The target was a CUT domain-containing protein from Protostomia, or possibly a single domain of one. The site lay on its helices and the loops beside them, and the binder was a 126-residue nanobody.

Target sequence: GHSAENDYMAPNNVNKNVENNQELDTFEITTKVKEVLQFHNLGQKLFGEAVLGLSQGSVSELLSKPKPWHMLSLKGREPFLKMHLWLLDPLSISRLK

Starting nanobody: QVQLVESGGGLVQAGGSLRLSCAASGNISSIAIVGWYRQTPGSQRELVATIVRINGKFAGNTNYVDSVKGRFTISGDNAKNTVYLQMSSLKPEDTAVYYCNLRQLPSSSISIYSYWGQGTQVTVSS

Folding the sequences together gives this model.
């Protein structure tokens, strides 16, 4: 049992070939992410590294000053898709703790 | 509105197998997470497994709670818009009502929408 938890795919590990047609509200998503992290006393550094694969500086900027969806490249949209899925996944918090 | 219909439950002896089905229909967002939960009387519903659905396709991103890992497999059939839970090596502790759940966050909403089926009983005799 003890090693099985580390074998789970993280919710932010979506299929690289999957396209998303839903326009995301990047301000609402980042606001919700910050609220959830604060409620559970989880740091942005841990979240950025584990969920987004980003450094602390990059995740801090992304969460504080998100660009609107239409201004983002496909690459720039990936972190917000990962955040969206993280918010939906019922295991998100337990996986970070 | 989203509708979920579970089927495939029943009575099975310990060590046996069952496959549950969850047929989904309605206005499903391009990003959703479908999951199986289970509940025994007097307890809260407990998560069992999840699978990600993007643009009508089950993306293969699956997760399981420890108690079922290695015994249960969640999968999807894109054409039927149906999620399966293949249960093997069943134990009496797996006895519960199993519920299908779909979670989505439509682009015009600030709240996660959660939809449930009516459930299907699984009973594992010793």
């Amino acid at each position: 049992g003890h090693s099985a938890e580390n074998d789970y795919m993280a919710p932010n590990n979506v299929n690289k070939n999957v396209e998303n047609n839903q326009e995301l509200d990047t301000f609402e998503i980042t606001t919700k992410v910050k609220e959830v992290l604060q409620f559970h006393n989880l740091g942005q550094k841990l979240f950025g590294e584990a969920v987004l694969g980003l450094s602390q500086g990059s995740v801090s900027e992304l969460l504080s000053k998100p660009k609107p969806w239409h201004m983002l490249s496909l690459k720039g949209r990936e972190p917000f898709l990962k955040m969206h899925l993280w918010l939906l996944d019922p295991l998100s918090i337990s996986r970070l703790k | 509105q989203v509708q979920l219909v579970e089927s495939g439950g029943g009575l099975v002896q310990a060590g046996g197998s069952l496959r549950l089905s969850c047929a989904a229909s309605g206005n499903i967002s391009s990003i959703a997470i479908v999951g199986w939960y289970r509940q025994t009387p007097g307890s809260q519903r407990e998560l069992v497994a999840t699978i990600v659905r993007i643009n009508g396709k089950f993306a293969g991103n699956t997760n399981y709670v420890d108690s079922v890992k290695g015994r249960f497999t969640i999968s999807g059939d894109n054409a039927k818009n149906t999620v399966y839970l293949q249960m093997s090596s069943l134990k009496p502790e797996d006895t519960a009502v199993y519920y299908c759940n779909l979670r989505q966050l439509p682009s015009s909403s600030i709240s996660i929408y959660s939809y449930w089926g009516q459930g299907t009983q699984v009973t594992v005799s010793s």

Numbering runs sequentially along each chain, without an antibody scheme, and residues belong to the nanobody unless marked as the target's. All structures and binding changes were computed, and nothing was measured at the bench. Each design was built on and compared with the incumbent, the best sequence up to that point, beginning with the starting nanobody.

## Design 1

I31V/N55Q/R103K/L105A altered all three CDRs. Ile31 (CDR1) had packed against target Asn20, Leu81, His84 and Leu85, and Asn55 (CDR2) had grazed target Glu19 and Asn21. In CDR3, Arg103 had hydrogen-bonded to the backbone of target Leu88, while Leu105 lay against target His84 and bonded through its backbone to target Gln22.

Computed binding fell steeply, and the design was dropped. No reliable pose emerged, and the loss could not be assigned to any one substitution.

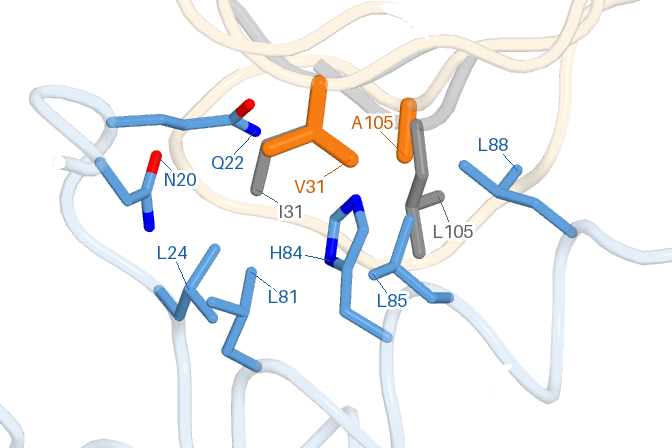
I31V and L105A overlaid on the earlier pose near target Gln22, Leu81, His84 and Leu85, with old side chains gray, new ones orange and target residues blue. Throughout, dashed lines are the polar contacts of just the one model drawn; the description keeps to bonds found in a majority of the models.

## Design 2

I31V alone shortened the side chain that met target Asn20, Leu81, His84 and Leu85. This design was expected to be a weaker binder and was not kept. Valine retained the three helical contacts but lost target Asn20, and the pose shifted. Isoleucine's extra carbon probably helped it span helix and loop.

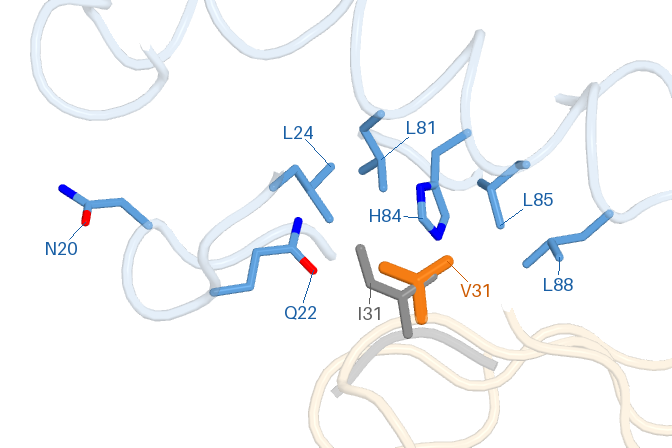
I31V beside target Asn20, Leu81, His84 and Leu85.

## Design 3

S29Y replaced a CDR1 serine that only brushed target Gln22. Computed binding was essentially unchanged, so the incumbent stayed. Tyrosine packed against that glutamine in a shifted pose, but the added contact brought no evident benefit.

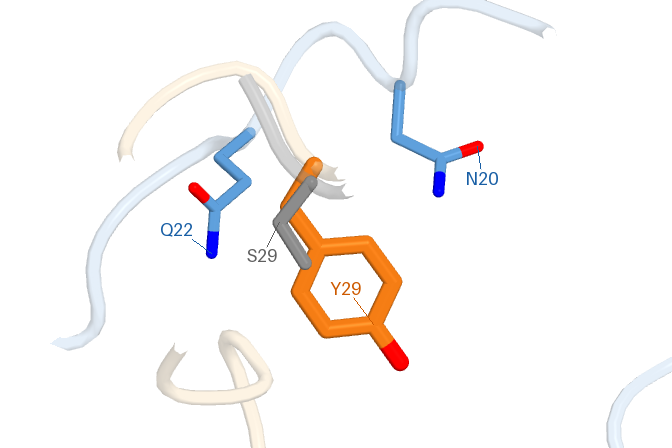
S29Y near target Asn20 and Gln22, with the old binder overlaid on the new pose.

## Design 4

S111E put a negative charge in CDR3, where serine had grazed target Lys32. The design was level with the incumbent by the score and was not adopted. Glutamate can pair with lysine, but here it made no lasting target contact, perhaps remaining in solvent.

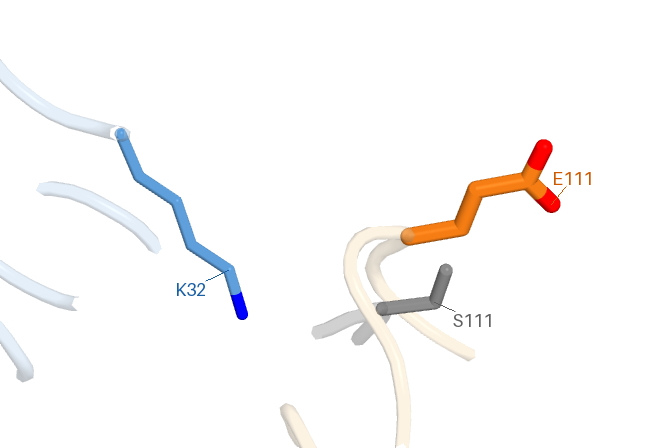
S111E and target Lys32.

## Design 5

L105M exchanged the CDR3 leucine that packed on target His84 and made a backbone hydrogen bond to target Gln22. Computed binding went up, and this became the incumbent.

Methionine kept both interactions and also reached target Leu87 and Leu88, while Ile33 gained contact with target Leu85. The longer, unbranched and flexible side chain probably fitted this nonpolar helix surface more fully.

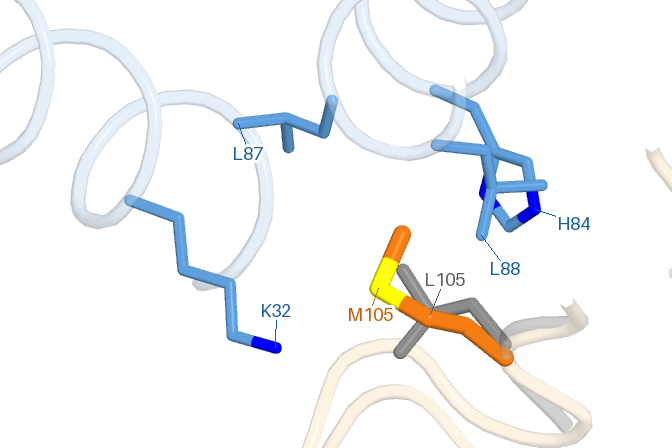
L105M among target Lys32, His84, Leu87 and Leu88.

## Design 6

S29L/S108D/I110V/S111E combined a CDR1 substitution with three in CDR3. In the incumbent, Ser29 grazed target Gln22, Ser108 rested on target Asp25, Ile110 only skimmed target Lys32, and Ser111 had no stable contact. The combination was superior by the score, and all four were carried forward.

Val110 packed against target Glu28, Ile29 and Lys32, and Ser107 gained a hydrogen bond to target Gln22. Leu29 still only brushed that glutamine, and neither new acidic residue held a target contact. Closer seating of CDR3 was a plausible explanation, but no single substitution could be credited.

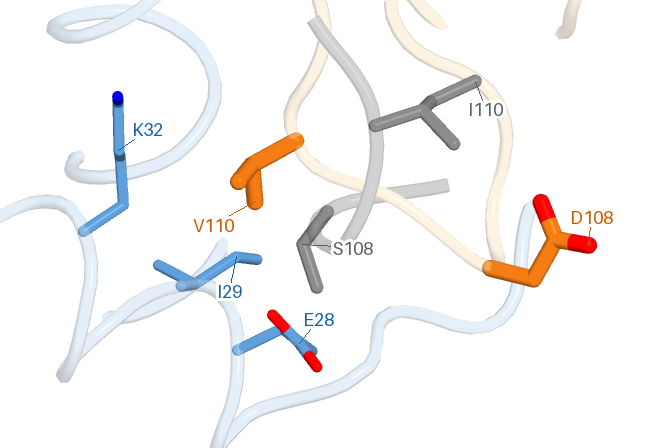
I110V and S108D with target Glu28, Ile29 and Lys32, the old binder overlaid on the new pose.

## Design 7

P106S removed a CDR3 proline that had only slight contact with target Gln22. The result was inferior by the score and was discarded. Serine touched the glutamine just as lightly, so the contacts did not explain the decline.

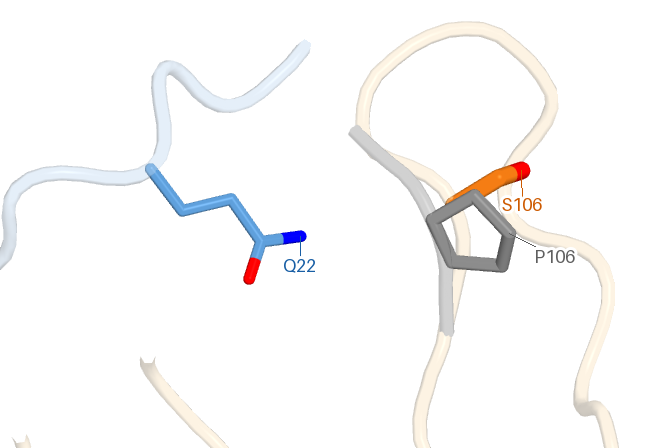
P106S next to target Gln22.

## Design 8

I33V trimmed a CDR1 residue that lay against target Leu88 and Asp89. Predicted binding held steady, and Ile33 was retained. Valine kept only the leucine contact, while framework Asn63 gained a hydrogen bond to target Asp89, possibly offsetting the loss.

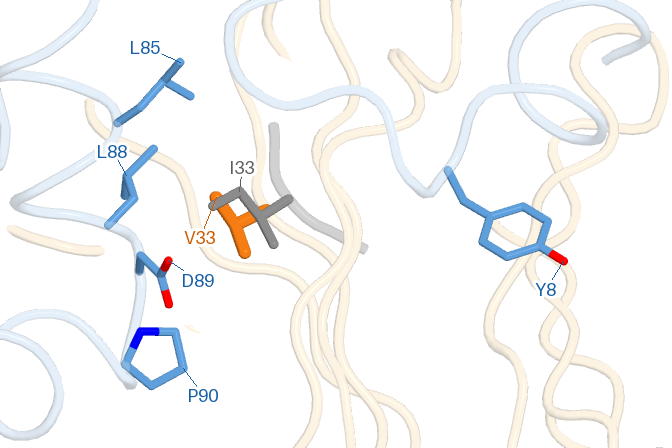
I33V near target Leu85, Leu88, Asp89 and Pro90.

## Design 9

I112F placed an aromatic ring where a CDR3 isoleucine had packed on target Leu88. Computed binding went down, leaving the incumbent in place.

Phenylalanine still met target Leu88, but the pose moved. Glu111 gained a salt bridge to target Lys32, Ser30 a hydrogen bond to the backbone of target Gln22, and Arg103 packing on target Leu88, whereas Val110 lost target Ile29. The ring may have displaced CDR3 from a better fit, at a cost the new contacts did not repay.

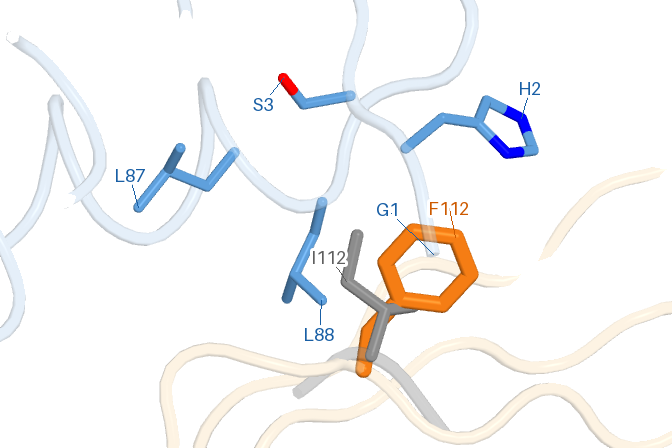
I112F with target Leu87, Leu88 and the N-terminal Gly1, His2 and Ser3.

## Design 10

L29G removed a side chain that merely brushed target Gln22. The design was expected to be a weaker binder and was set aside. Glycine made no steady contact, and the losses spread: Ile31 left target Asn20, Ile54 left target Val18, and Ser107 lost its bond to target Gln22. Since serine and tyrosine had performed alike here, glycine's backbone flexibility was a likelier cause than a need for bulk.

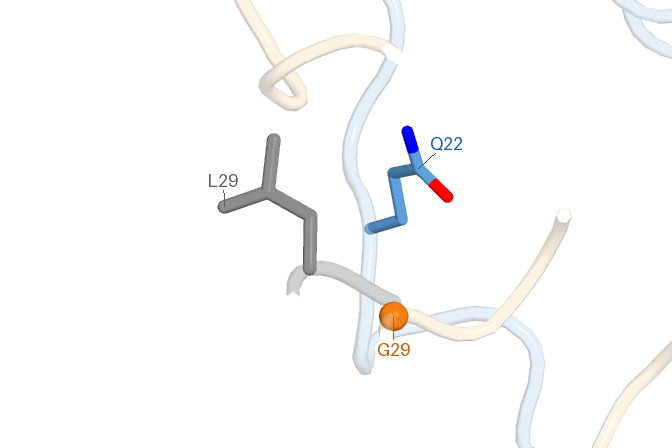
L29G and target Gln22.

## Design 11

M105L restored leucine in place of the methionine that covered target His84, Leu87 and Leu88 and bonded through its backbone to target Gln22. Predicted binding declined, so Met105 stayed.

Leucine kept only target His84 in a shifted pose. Ser30 lost its packing and Ser107 its hydrogen bond with target Gln22, and Ile31 lost target Asn20. Methionine had now been favored in two backgrounds, probably for its reach along the helix.

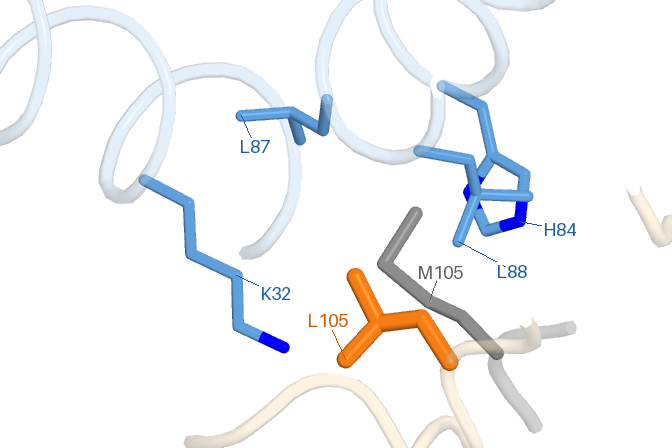
M105L among target Lys32, His84, Leu87 and Leu88.

## Design 12

P106F replaced the proline at the fringe of target Gln22 with a large aromatic residue. The design was comparable by the score and was not taken up. The pose shifted, and phenylalanine found no stable contact. Proline's rigidity was therefore apparently not essential, and why phenylalanine was tolerated when serine was not remained unclear.

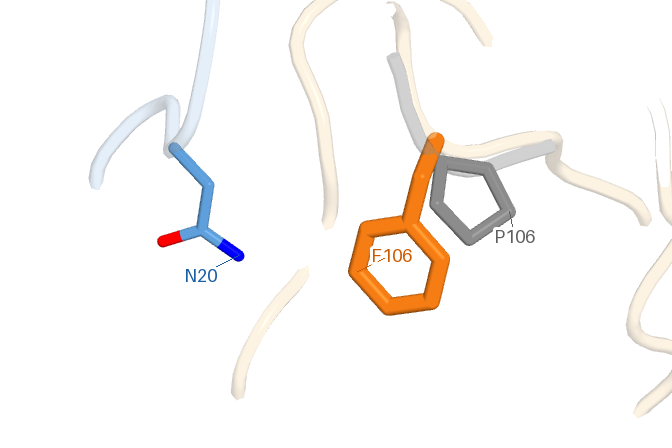
P106F near target Asn20, with the old binder overlaid on the new pose.

## Design 13

I31H/I54V/V110I/I112T changed four aliphatic residues. Ile31 had packed on target Asn20, Leu81, His84 and Leu85, with a backbone bond to target Gln22. Ile54 (CDR2) had covered target Val14, Val18 and Asn20, Val110 had met target Glu28, Ile29 and Lys32, and Ile112 had rested on target Leu88. The design was far inferior by the score and was dropped.

In the shifted pose, His31 packed on target Gln22, Leu81 and His84, and Val54 only grazed target Leu81 and Leu85. Ile110 kept just target Glu28, Thr112 stayed on target Leu88, and Ser107 lost its bond to target Gln22. Poorer nonpolar packing at several places probably added up, though the individual shares were unknown.

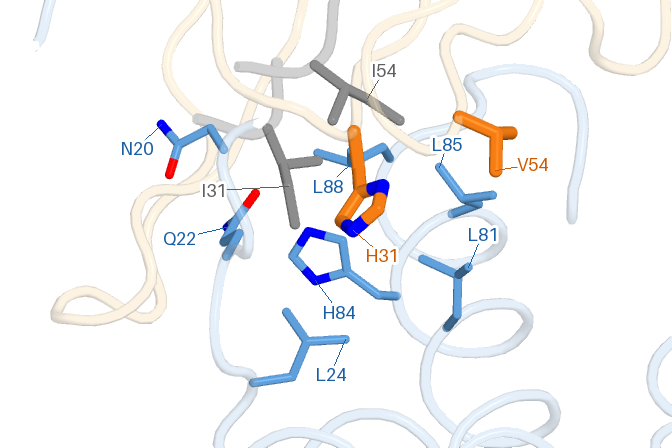
I31H and I54V around target Asn20, Gln22, Leu81, His84 and Leu85.

## Design 14

L29N/V52F/P106F/I112Y introduced an amide and three aromatic rings. Leu29 and Pro106 had grazed target Gln22, Val52 (CDR2) had packed on target Leu85, and Ile112 on target Leu88. Computed binding went down, and the incumbent stood.

Phe52 added target Asp89 to its leucine contact, Tyr112 stayed on target Leu88, and Asn29 and Phe106 held no contact. As the pose moved, Glu111 paired with target Lys32, but Ser30, Ile31 and Ile54 lost packing on target Gln22, Asn20 and Val18, respectively. The result resembled that of I112F, though the tyrosine could not be blamed alone.

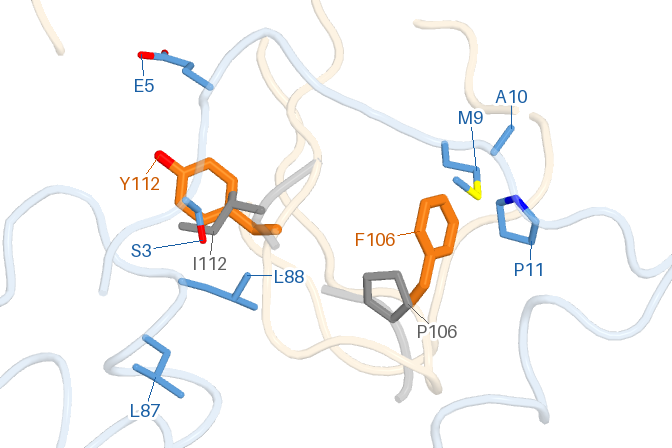
I112Y and P106F with target Met9, Ala10, Leu87 and Leu88, the old binder overlaid on the new pose.

## Design 15

L29Y/A59P/R103F/I112K replaced two peripheral residues, Leu29 near target Gln22 and Ala59 (CDR2) near target Val14. It also replaced Arg103, which bonded to the backbone of target Leu88, and Ile112, which packed on that leucine. This was expected to be a much weaker binder and was not kept. It yielded no dependable pose. Losing the hydrogen bond and placing a charge beside a leucine were both plausible causes.

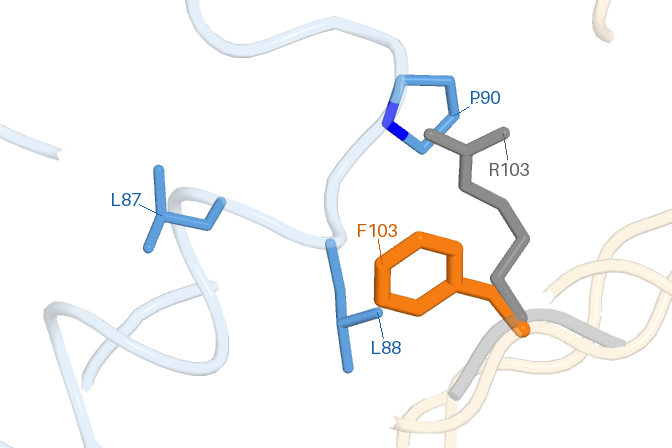
R103F overlaid on the earlier pose near target Leu87, Leu88 and Pro90.

## Design 16

R103W alone replaced the arginine that bonded to the backbone of target Leu88. Computed binding dropped sharply, so Arg103 stayed. The complex could not be placed with confidence. Arginine's long, flexible arm and guanidinium group suit a backbone carbonyl near a helix end, and a bulky indole probably could not reproduce that geometry.

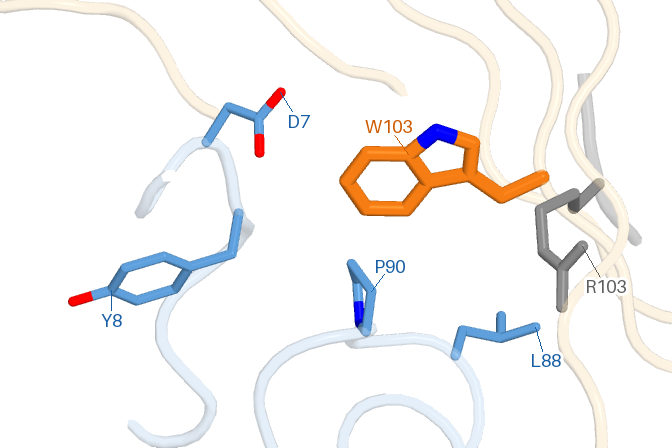
R103W with target Asp7, Tyr8, Leu88 and Pro90.

## Design 17

S30T/I31K/R103K/V110A altered CDR1 and CDR3. Ser30 had hydrogen-bonded to target Asn20 and the backbone of target Asn21, and packed on target Gln22. Ile31 had bridged that loop and target Leu81, His84 and Leu85. Arg103 had held the backbone of target Leu88, and Val110 had met target Glu28, Ile29 and Lys32.

By the score this design was greatly inferior, and it was discarded. No credible pose was obtained. Lys31 may have brought a charge into a largely nonpolar patch, and Lys103 lacked arginine's guanidinium, but neither effect was isolated.

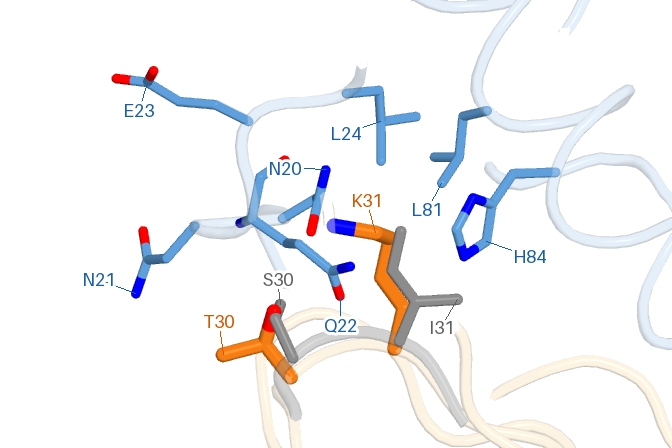
I31K and S30T overlaid on the earlier pose near target Asn20, Asn21, Gln22, Leu81 and His84.

## Design 18

A32I enlarged a CDR1 alanine that only skimmed target Leu88. Computed binding stayed about the same, and the incumbent was kept. Isoleucine made no closer contact, while the pose shifted and Ile54 lost target Val18. The extra bulk apparently found nothing useful to fill.

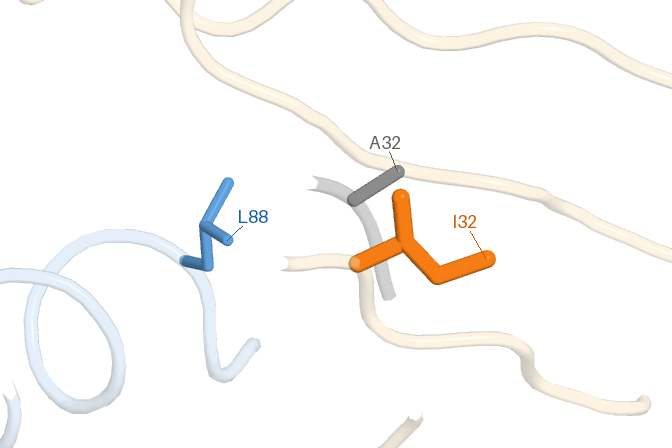
A32I beside target Leu88.

## What the predictions favored

Design 6 was the best overall, carrying S29L/L105M/S108D/I110V/S111E relative to the start. It was expected to be a stronger binder than the starting nanobody, and its interface was predicted with confidence.

Final nanobody: QVQLVESGGGLVQAGGSLRLSCAASGNILSIAIVGWYRQTPGSQRELVATIVRINGKFAGNTNYVDSVKGRFTISGDNAKNTVYLQMSSLKPEDTAVYYCNLRQMPSDSVEIYSYWGQGTQVTVSS

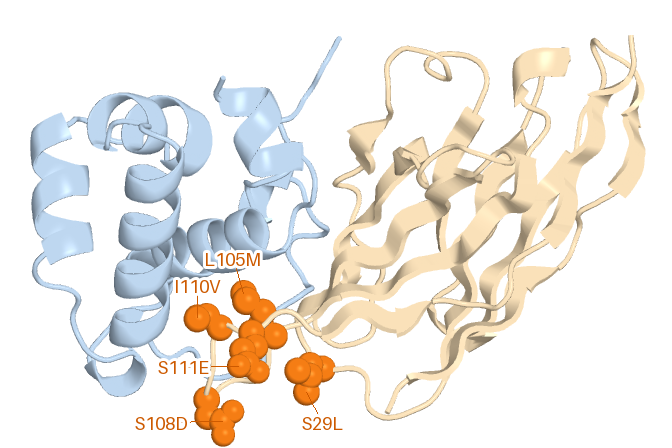
The final complex, with the target pale blue, the nanobody pale orange and side chains that differ from the start shown as orange spheres.

The predictions favored aliphatic side chains against the target helix bearing Leu81, His84, Leu85, Leu87 and Leu88. Single substitutions supported isoleucine over valine at 31, methionine over leucine at 105, and isoleucine over phenylalanine at 112, while 33 accepted isoleucine or valine. Arg103 supplied a hydrogen bond to the backbone of target Leu88, and every design that replaced it lost a reliable pose, although only tryptophan was tested alone.

Around this core, Ser30, Asn55, Ser107 and the backbones of Ile31 and Met105 hydrogen-bonded to the target loop from Glu19 to Glu23. Ile54 covered target Val14 and Val18, and Val110 sat against target Glu28, Ile29 and Lys32. In the framework, Leu47 packed on target Pro90 and Leu91, and Asn63 bonded to target Arg95. These contacts appeared worth preserving, though the side chains at 30, 47, 54, 55, 63, 107 and 110 were never varied singly.

The predictions argued against replacing Arg103, shortening Ile31, or placing a ring at 112, glycine at 29 or serine at 106. Added bulk at 29, 32 or 106 and a lone glutamate at 111 brought no computed gain.